Researcher: The surface this antibody Fv covers is a patch of helices and loops on an anti-sigma factor antagonist from Chromatiaceae.

The target is: MILEHHQQQGVDIVHLPARLVMANSAQAREELKQIIVSGNGKVVVDLSATNFMDSSGLAVIVVALEVAHNMQGDLYLTRMSNTIRALFELTRLHTVFQIFDDPASAIEAYQ

The starting Fv is: VH: QVQLVQSGAEVKKPGASVKVSCKAFGYTFTDFFIHWVRQAPGQGLEWVGWIDPEGGATNYAQKFQGRVTMTRDTSISTAYMELSRLRSDDTAVYYCAREVNIFTDSGIWGQGTMVTVSS VL: DIQMTQSPSSVSASVGDRVTIACRASESIYIFLNWYQQRPGKAPQLLIYAASLLASGVPSRFSGSGSGTDFTLTINSLQPEDFATYYCQQLFTSTLTFGGGTKLEIK

Predicted structure:
């Protein structure tokens, strides 16, 4: 398992690794999909540990949003560094997600 | 200046192996994947595989599994692709390219290495 | 693996023409598509990234559009230097694939 996962107040909280790249993205994609489909579609992805990401890493997050949407849920992002935020902005993916400064705010938004 | 410089042209007989090098300049070598792409004469681009120079992880296209090995030497910022059991349809220009992704606004390719396989 | 299909395989056009080139993925790749230009005898060069964004130094007469499975490269007002072969490439999975290419020739 390369993703760290716990539940809080009925929300699945998933922590991404320091690097999310082609070498681990297939495993991360499968793990995140399984976490989402085993839950209720309320997902928060925490990027506080993430300092490096390529296009395959971005694809993991985009696929996960679609999985959550197919379950009538959503996927929120939290604690992105400025470097990671810039990657979303360069691809305009920042407009597709709800982004929160901290996990508590993201969890509250589901309530 | 960021660039990738490849080793020179090779002429090989069927059944032999070839090892092509790709030396990186002007950036932190371990920060970016190196992809290998080949192009047979008059044909399109064909992805061979990638290597992550940080840990040495690799992934190869199915048709090259068992015949290709990608390695790197981080002390000299150099990636290598070795193709074994060569046959005439392996004749191609072999390119290395720094990480191909959707948020890089510039691409860096090596100049290409012609590998000719003839009996 | 995701199959990438380009059409047409070749096109003849004149300087000043508008040309469109299509690329179709066998399954959704969202916006994870690049376009490359390859002039004869040279390495490919990045033209468009993330389906629609111009790479550094690429003239504004080039544009990309599409998402999901259907993508288009458009060249407005062709210049002599635009006669080349164009490739799409998906970056959605860890096994990359290229389209078959579209050769743009002078009419």
């Amino acid at each position: 398992m390369i993703l760290e996962h716990h539940q809080q107040q009925g929300v699945d909280i998933v922590h991404l690794p320091a690097r999310l790249v082609m070498a681990n993205s297939a495993q991360a994609r499968e793990e995140l999909k399984q976490i989402i489909v085993s839950g209720n579609g309320k997902v928060v992805v925490d990027l506080s540990a993430t300092n490096f990401m390529d296009s395959s890493g971005l694809a993991v997050i985009v696929v996960a949003l679609e999985v959550a949407h197919n379950m009538q849920g959503d996927l929120y992002l939290t604690r992105m560094s400025n470097t990671i935020r810039a990657l979303f902005e360069l691809t305009r993916l920042h407009t597709v997600f709800q982004i929160f400064d901290d996990p508590a705010s993201a969890i509250e938004a589901y309530q | 200046q960021v660039q990738l410089v490849q080793s020179g042209a090779e002429v090989k007989k069927p059944g032999a192996s070839v090892k092509v090098s790709c030396k990186a300049f002007g950036y932190t070598f371990t920060d970016f994947f190196i992809h290998w792409v080949r192009q047979a004469p008059g044909q399109g681009l064909e992805w061979v595989g990638w290597i992550d120079p940080e840990g040495g992880a690799t992934n190869y296209a199915q048709k090259f599994q068992g015949r290709v090995t990608m390695t790197r030497d981080t002390s000299i910022s150099t990636a290598y692709m070795e193709l074994s059991r060569l046959r005439s349809d392996d004749t191609a220009v072999y390119y290395c390219a720094r990480e191909v992704n959707i948020f890089t606004d510039s691409g860096i390719w090596g100049q290409g290495t012609m590998v000719t396989v003839s009996s | 693996d995701i199959q990438m299909t380009q059409s047409p395989s070749s096109v003849s056009a004149s300087v000043g023409d508008r040309v469109t080139i299509a690329c179709r993925a066998s399954e959704s790749i969202y916006i994870f598509l690049n376009w490359y230009q390859q002039r004869p005898g040279k390495a490919p060069q990045l033209l468009i990234y993330a389906a629609s964004l111009l790479a550094s130094g690429v003239p504004s007469r080039f544009s990309g559009s599409g998402s999901g499975t259907d993508f288009t490269l458009t060249i407005n007002s062709l210049q002599p230097e635009d006669f080349a072969t164009y490739y799409c490439q998906q970056l959605f999975t860890s096994t990359l694939t290229f389209g078959g290419g579209t050769k743009l020739e002078i009419k």

Modeller: Every structure here, and every gain, loss or tie, is computed rather than measured. Binder residues carry VH or VL, target residues have no prefix, and numbering is sequential along each chain.

Researcher: Will the target be bound less tightly after VH E99D and VL F32L?

Modeller: Yes, less tightly, by prediction. VH D99 withdraws a negative charge from beside D54, but VL L32 reaches only A59, where the ring also covered S55, L58 and V62. That loss may outweigh any charge relief. The start remains the current lead.

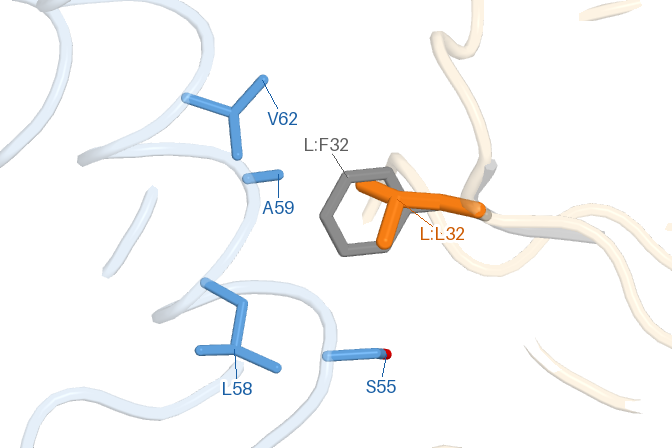
VL F32L beside target S55, L58, A59 and V62, with the old side chain gray, the new orange and the target blue. Here and below, any dashes link polar atoms that lie close in one sampled model; the discussion ignores those that don't recur across predictions.

Researcher: Do VH A57Y, VL Y30T and VL F32Y impair binding?

Modeller: Yes, predicted binding is severely impaired. VL T30 keeps V63 but loses V62 and the hydrogen bond to E66. VL Y32 leaves L58 and V62 for R29 and S56, and the pose shifts. VH Y57 finds no steady partner.

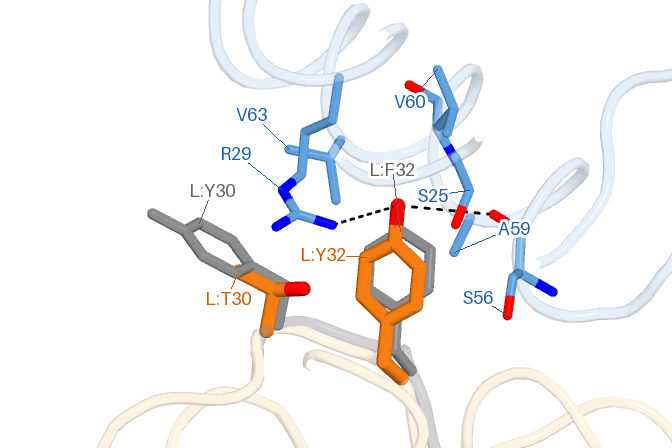
VL F32Y and Y30T near target R29, S56, A59 and V63, with the old binder overlaid on the new pose.

Researcher: Would ordering VH I102Y with VL F32A give me a better binder?

Modeller: No, a far worse one is predicted. VH I102 and VL F32 both lay against S55 and L58, so enlarging one and truncating the other may spoil a shared fit. The candidate cannot be placed reliably, leaving its contacts unknown.

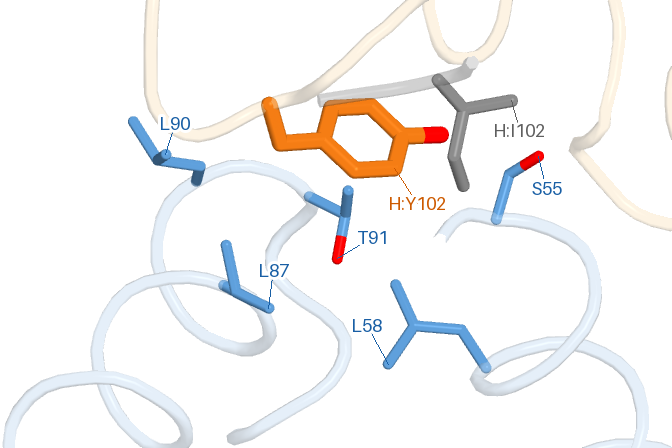
VH I102Y, overlaid on the earlier pose, near target S55, L58, L87, L90 and T91.

Researcher: Will the target be held less tightly after VL L91Y and S94F?

Modeller: Yes, far less tightly, as modelled. VL L91 only grazed S55 and S56, and VL S94 grazed M22. There may be too little room for the rings, but no dependable pose emerges to confirm that.

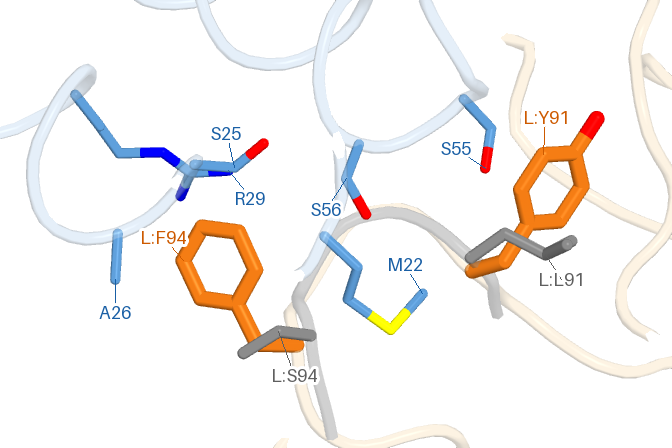
VL S94F and L91Y near target M22, R29, S55 and S56.

Researcher: Do VH G55E and VL L91D impair binding?

Modeller: No, they improve predicted binding. VH E55 in CDR-H2 forms a salt bridge with R19, where glycine had no steady contact, and VL D91 in CDR-L3 turns a glancing touch on S55 into a hydrogen bond. Either polar pairing could be responsible. Both enter the current lead.

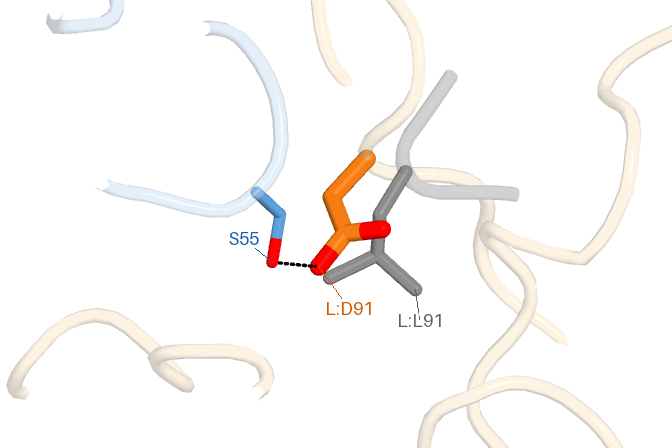
VL L91D beside target S55.

Researcher: Would VL D91T give me a better binder than I have now?

Modeller: No, a worse one, by prediction. Threonine bonds to S55 through its backbone, whereas aspartate used its side chain. This suggests the carboxylate is the better partner for that serine.

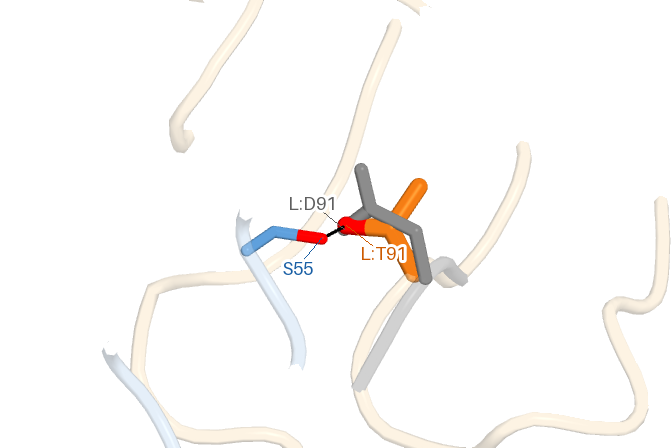
VL D91T beside target S55.

Researcher: Will binding be looser after VH D31S, VL Y49T and VL S94T?

Modeller: No, it is computed to be about equally tight. VH S31 still skims F52, framework residue VL T49 gives up a faint touch on L90, and VL T94 settles against M22. These look like minor exchanges, and the current lead stands.

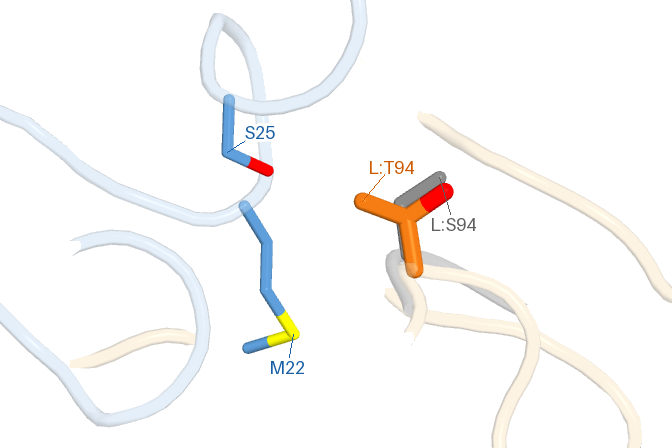
VL S94T beside target M22 and S25.

Researcher: Does VH F103G impair binding?

Modeller: No, predicted binding improves, and the substitution joins the current lead. The CDR-H3 phenylalanine rested on L87, while glycine merely brushes L90. The contacts don't explain the gain, though glycine might let the loop sit more comfortably.

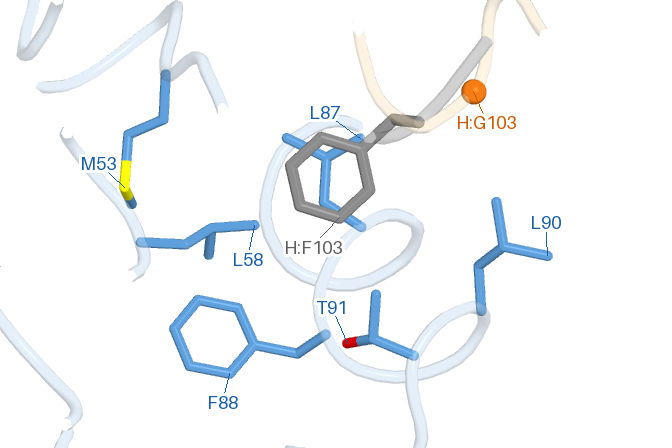
VH F103G near target L58, L87, L90 and T91.

Researcher: Would ordering VL A50Q with D91Q get me a better binder?

Modeller: No, a worse one is expected. VL Q50 meets T91 more fully than alanine did, and VL Q91 still bonds to S55, but contacts such as VL L53 with L90 disappear. Losing the aspartate may again be costly, though this pair doesn't isolate it.

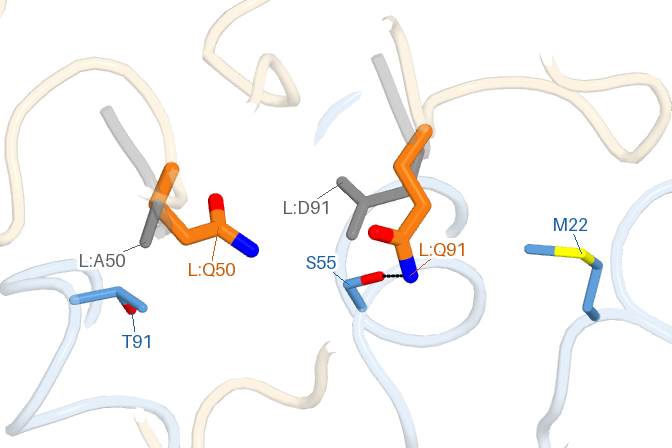
VL D91Q and A50Q near target M22, S55 and T91.

Researcher: Will the target be bound less tightly after VL I31Q, D91T and F92D?

Modeller: Yes, much less tightly, in the prediction. VL D92 gains a salt bridge to R29 but gives up the ring's cover of A59 and V63. VL Q31 leaves the target's T91, and VL T91 loses S55. The new charge pair apparently cannot repay those losses.

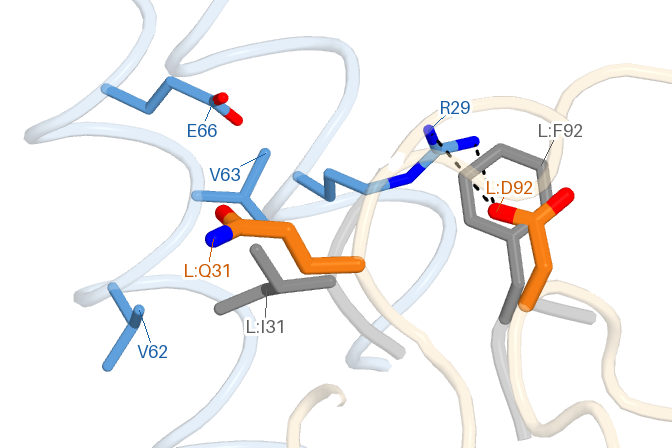
VL F92D and I31Q near target R29, V62, V63 and E66, with the old binder overlaid on the new pose.

Researcher: Does VL S94E impair binding?

Modeller: No; modelled binding is left intact. Serine sat against M22, while glutamate lightly touches M22 and A26, suggesting a tolerant position. The current lead is unchanged.

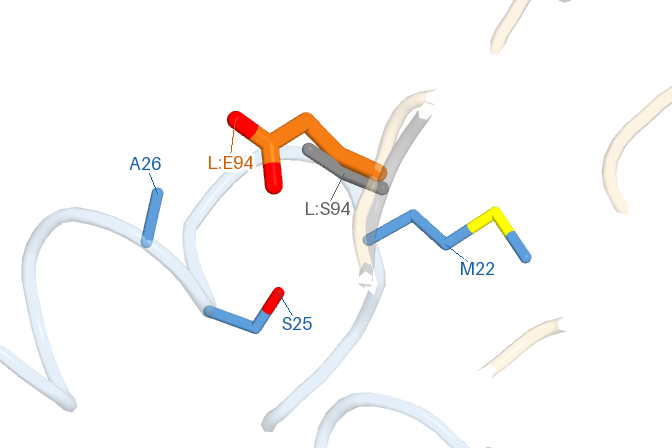
VL S94E beside target M22, S25 and A26.

Researcher: Would VH E99H with VL F32S make a better binder?

Modeller: No, a far worse one is predicted. VH H99 replaces a like-charge pairing with a hydrogen bond to D54, and VL S32 bonds to S55 and S56. But the ring's contacts with L58, A59 and V62 vanish, as does VL Y30's bond to E66. Polar bonds seem a poor exchange for that nonpolar cover.

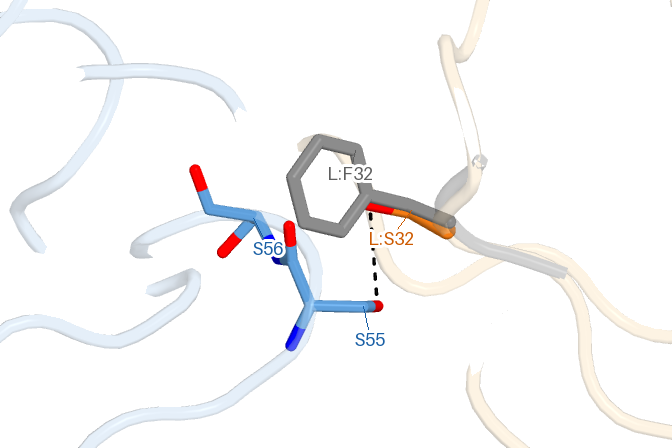
VL F32S beside target S55 and S56, with the old binder overlaid on the new pose.

Researcher: Will binding weaken after VH E99L, VH T104P and VL S94E?

Modeller: No, it is predicted to tighten, and all three enter the current lead. VH L99 has no steady contact but removes the acid beside D54. VH P104 newly grazes L90 and may stiffen CDR-H3, while VL E94 keeps M22. Since VL S94E alone was neutral, the VH pair probably matters more, though neither is isolated.

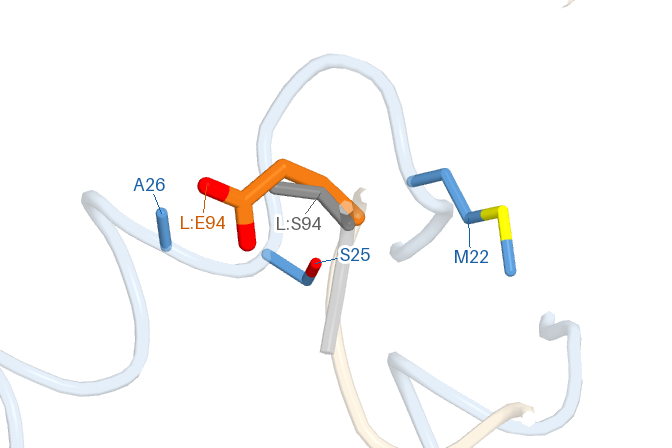
VL S94E in this candidate, near target M22, S25 and A26.

Researcher: Do VH D31W and A57Y impair binding?

Modeller: No; computed binding is about the same. VH W31 lies against F52 as aspartate did, and VH Y57 leans further onto A23, while VH I102 loses T91. The extra bulk seems to buy nothing overall, so neither is kept.

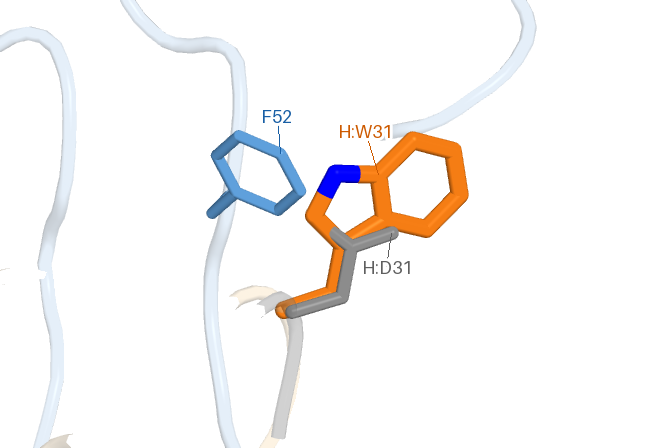
VH D31W beside target F52.

Researcher: Would ordering VH I102F with VL I31F give me a better binder?

Modeller: No, an equivalent one, by prediction. VH F102 meets D54, S55, L58, L87 and T91 just as isoleucine did, and VL F31 keeps L93 and adds V62. Both sites appear to accept a nonpolar ring, but the current lead stays.

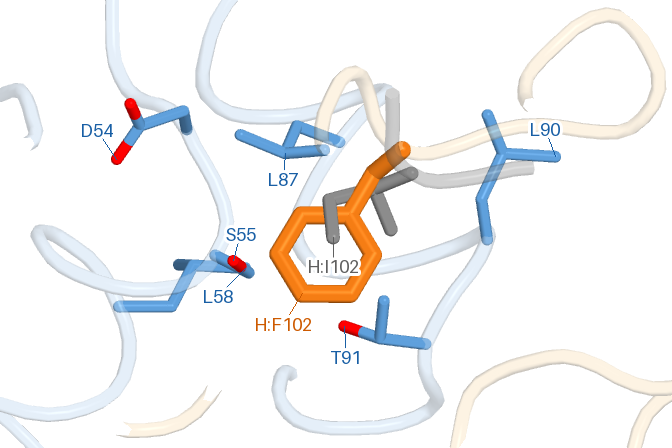
VH I102F near target D54, S55, L58, L87 and T91.

Researcher: Will the target be held less tightly after VH V100Q, VH I102W and VL Y30R?

Modeller: Yes, less tightly, as modelled. VH Q100 trades D54 for hydrogen bonds to S55, and VH W102 loses D54 and L87. VL R30 forms a salt bridge with E66 but abandons V62 and V63. Lost nonpolar contact plausibly outweighs the polar gains.

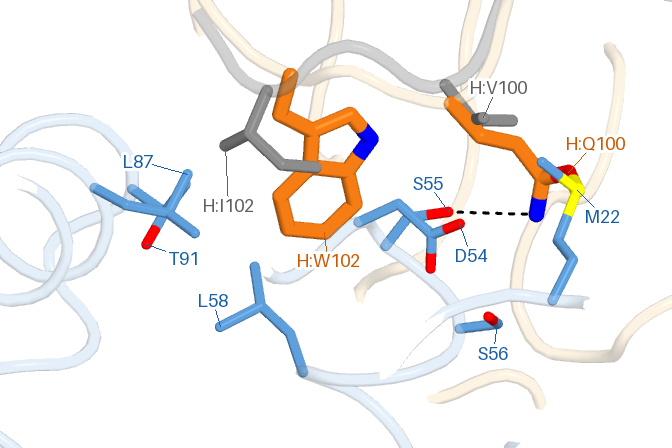
VH I102W and V100Q near target M22, D54, S55, L58 and L87.

Researcher: Do VL F92M and E94D impair binding?

Modeller: No; predicted binding holds about level, and neither is adopted. VL D94 still meets M22. VL M92 keeps the backbone hydrogen bond to R29 without the ring's contacts to R29, A59 and V63, so that ring may be dispensable.

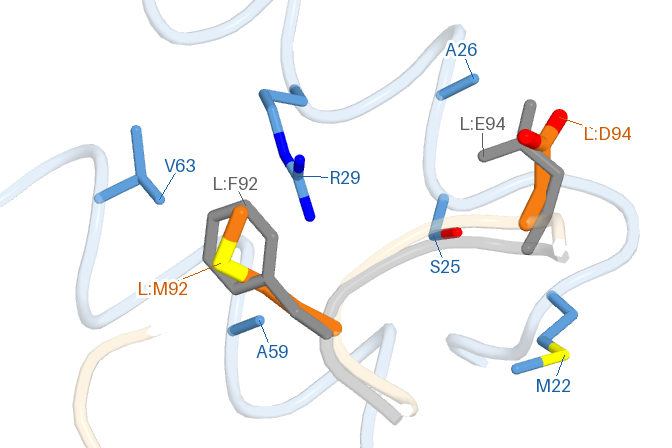
VL F92M and E94D near target M22, R29, A59 and V63.

Researcher: Which candidate ranks highest overall?

Modeller: The one carrying VH G55E, E99L, F103G and T104P with VL L91D and S94E, which is predicted to bind far better than the start, with a confidently modelled interface.

Its sequence is: VH: QVQLVQSGAEVKKPGASVKVSCKAFGYTFTDFFIHWVRQAPGQGLEWVGWIDPEEGATNYAQKFQGRVTMTRDTSISTAYMELSRLRSDDTAVYYCARLVNIGPDSGIWGQGTMVTVSS VL: DIQMTQSPSSVSASVGDRVTIACRASESIYIFLNWYQQRPGKAPQLLIYAASLLASGVPSRFSGSGSGTDFTLTINSLQPEDFATYYCQQDFTETLTFGGGTKLEIK

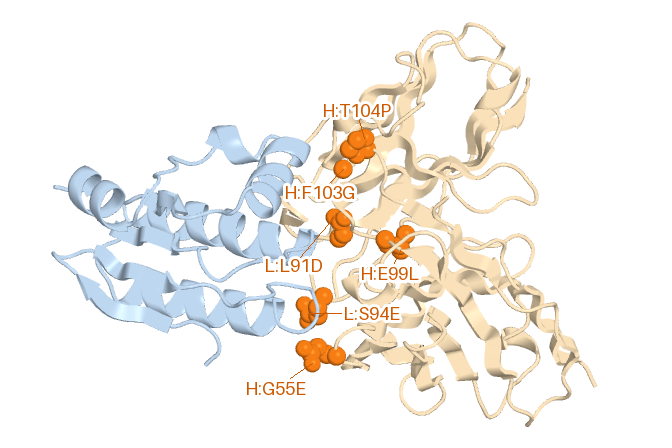
The whole final complex, with the target pale blue, the binder pale orange and side chains that differ from the start as orange spheres.

Researcher: What does this target want from a binder?

Modeller: The predictions favor nonpolar cover over its helices: VL F32 on L58, A59 and V62, VL Y30 on V62 and V63 with a hydrogen bond to E66, and isoleucine or phenylalanine at VH 102 against L58, L87 and T91. VL 92 accepts phenylalanine or methionine, its backbone bonding to R29. VH F33 and W50 cover M22 and A23, though no candidate varies them.

Among polar partners, they favor aspartate at VL 91 for S55, and an acidic CDR-H2 near R19. VH D52 supplies that salt bridge in the final design, whereas the one from VH E55 does not persist. In CDR-H3, they favor glycine at VH 103, and leucine at VH 99 together with proline at VH 104.

They argue against an acid facing D54, against large rings at VL 91 and 94 together, and against trading helix cover for hydrogen bonds or salt bridges. Every candidate replacing VL Y30 or F32 ranks lower, although always alongside other substitutions, so the predictions favor keeping both.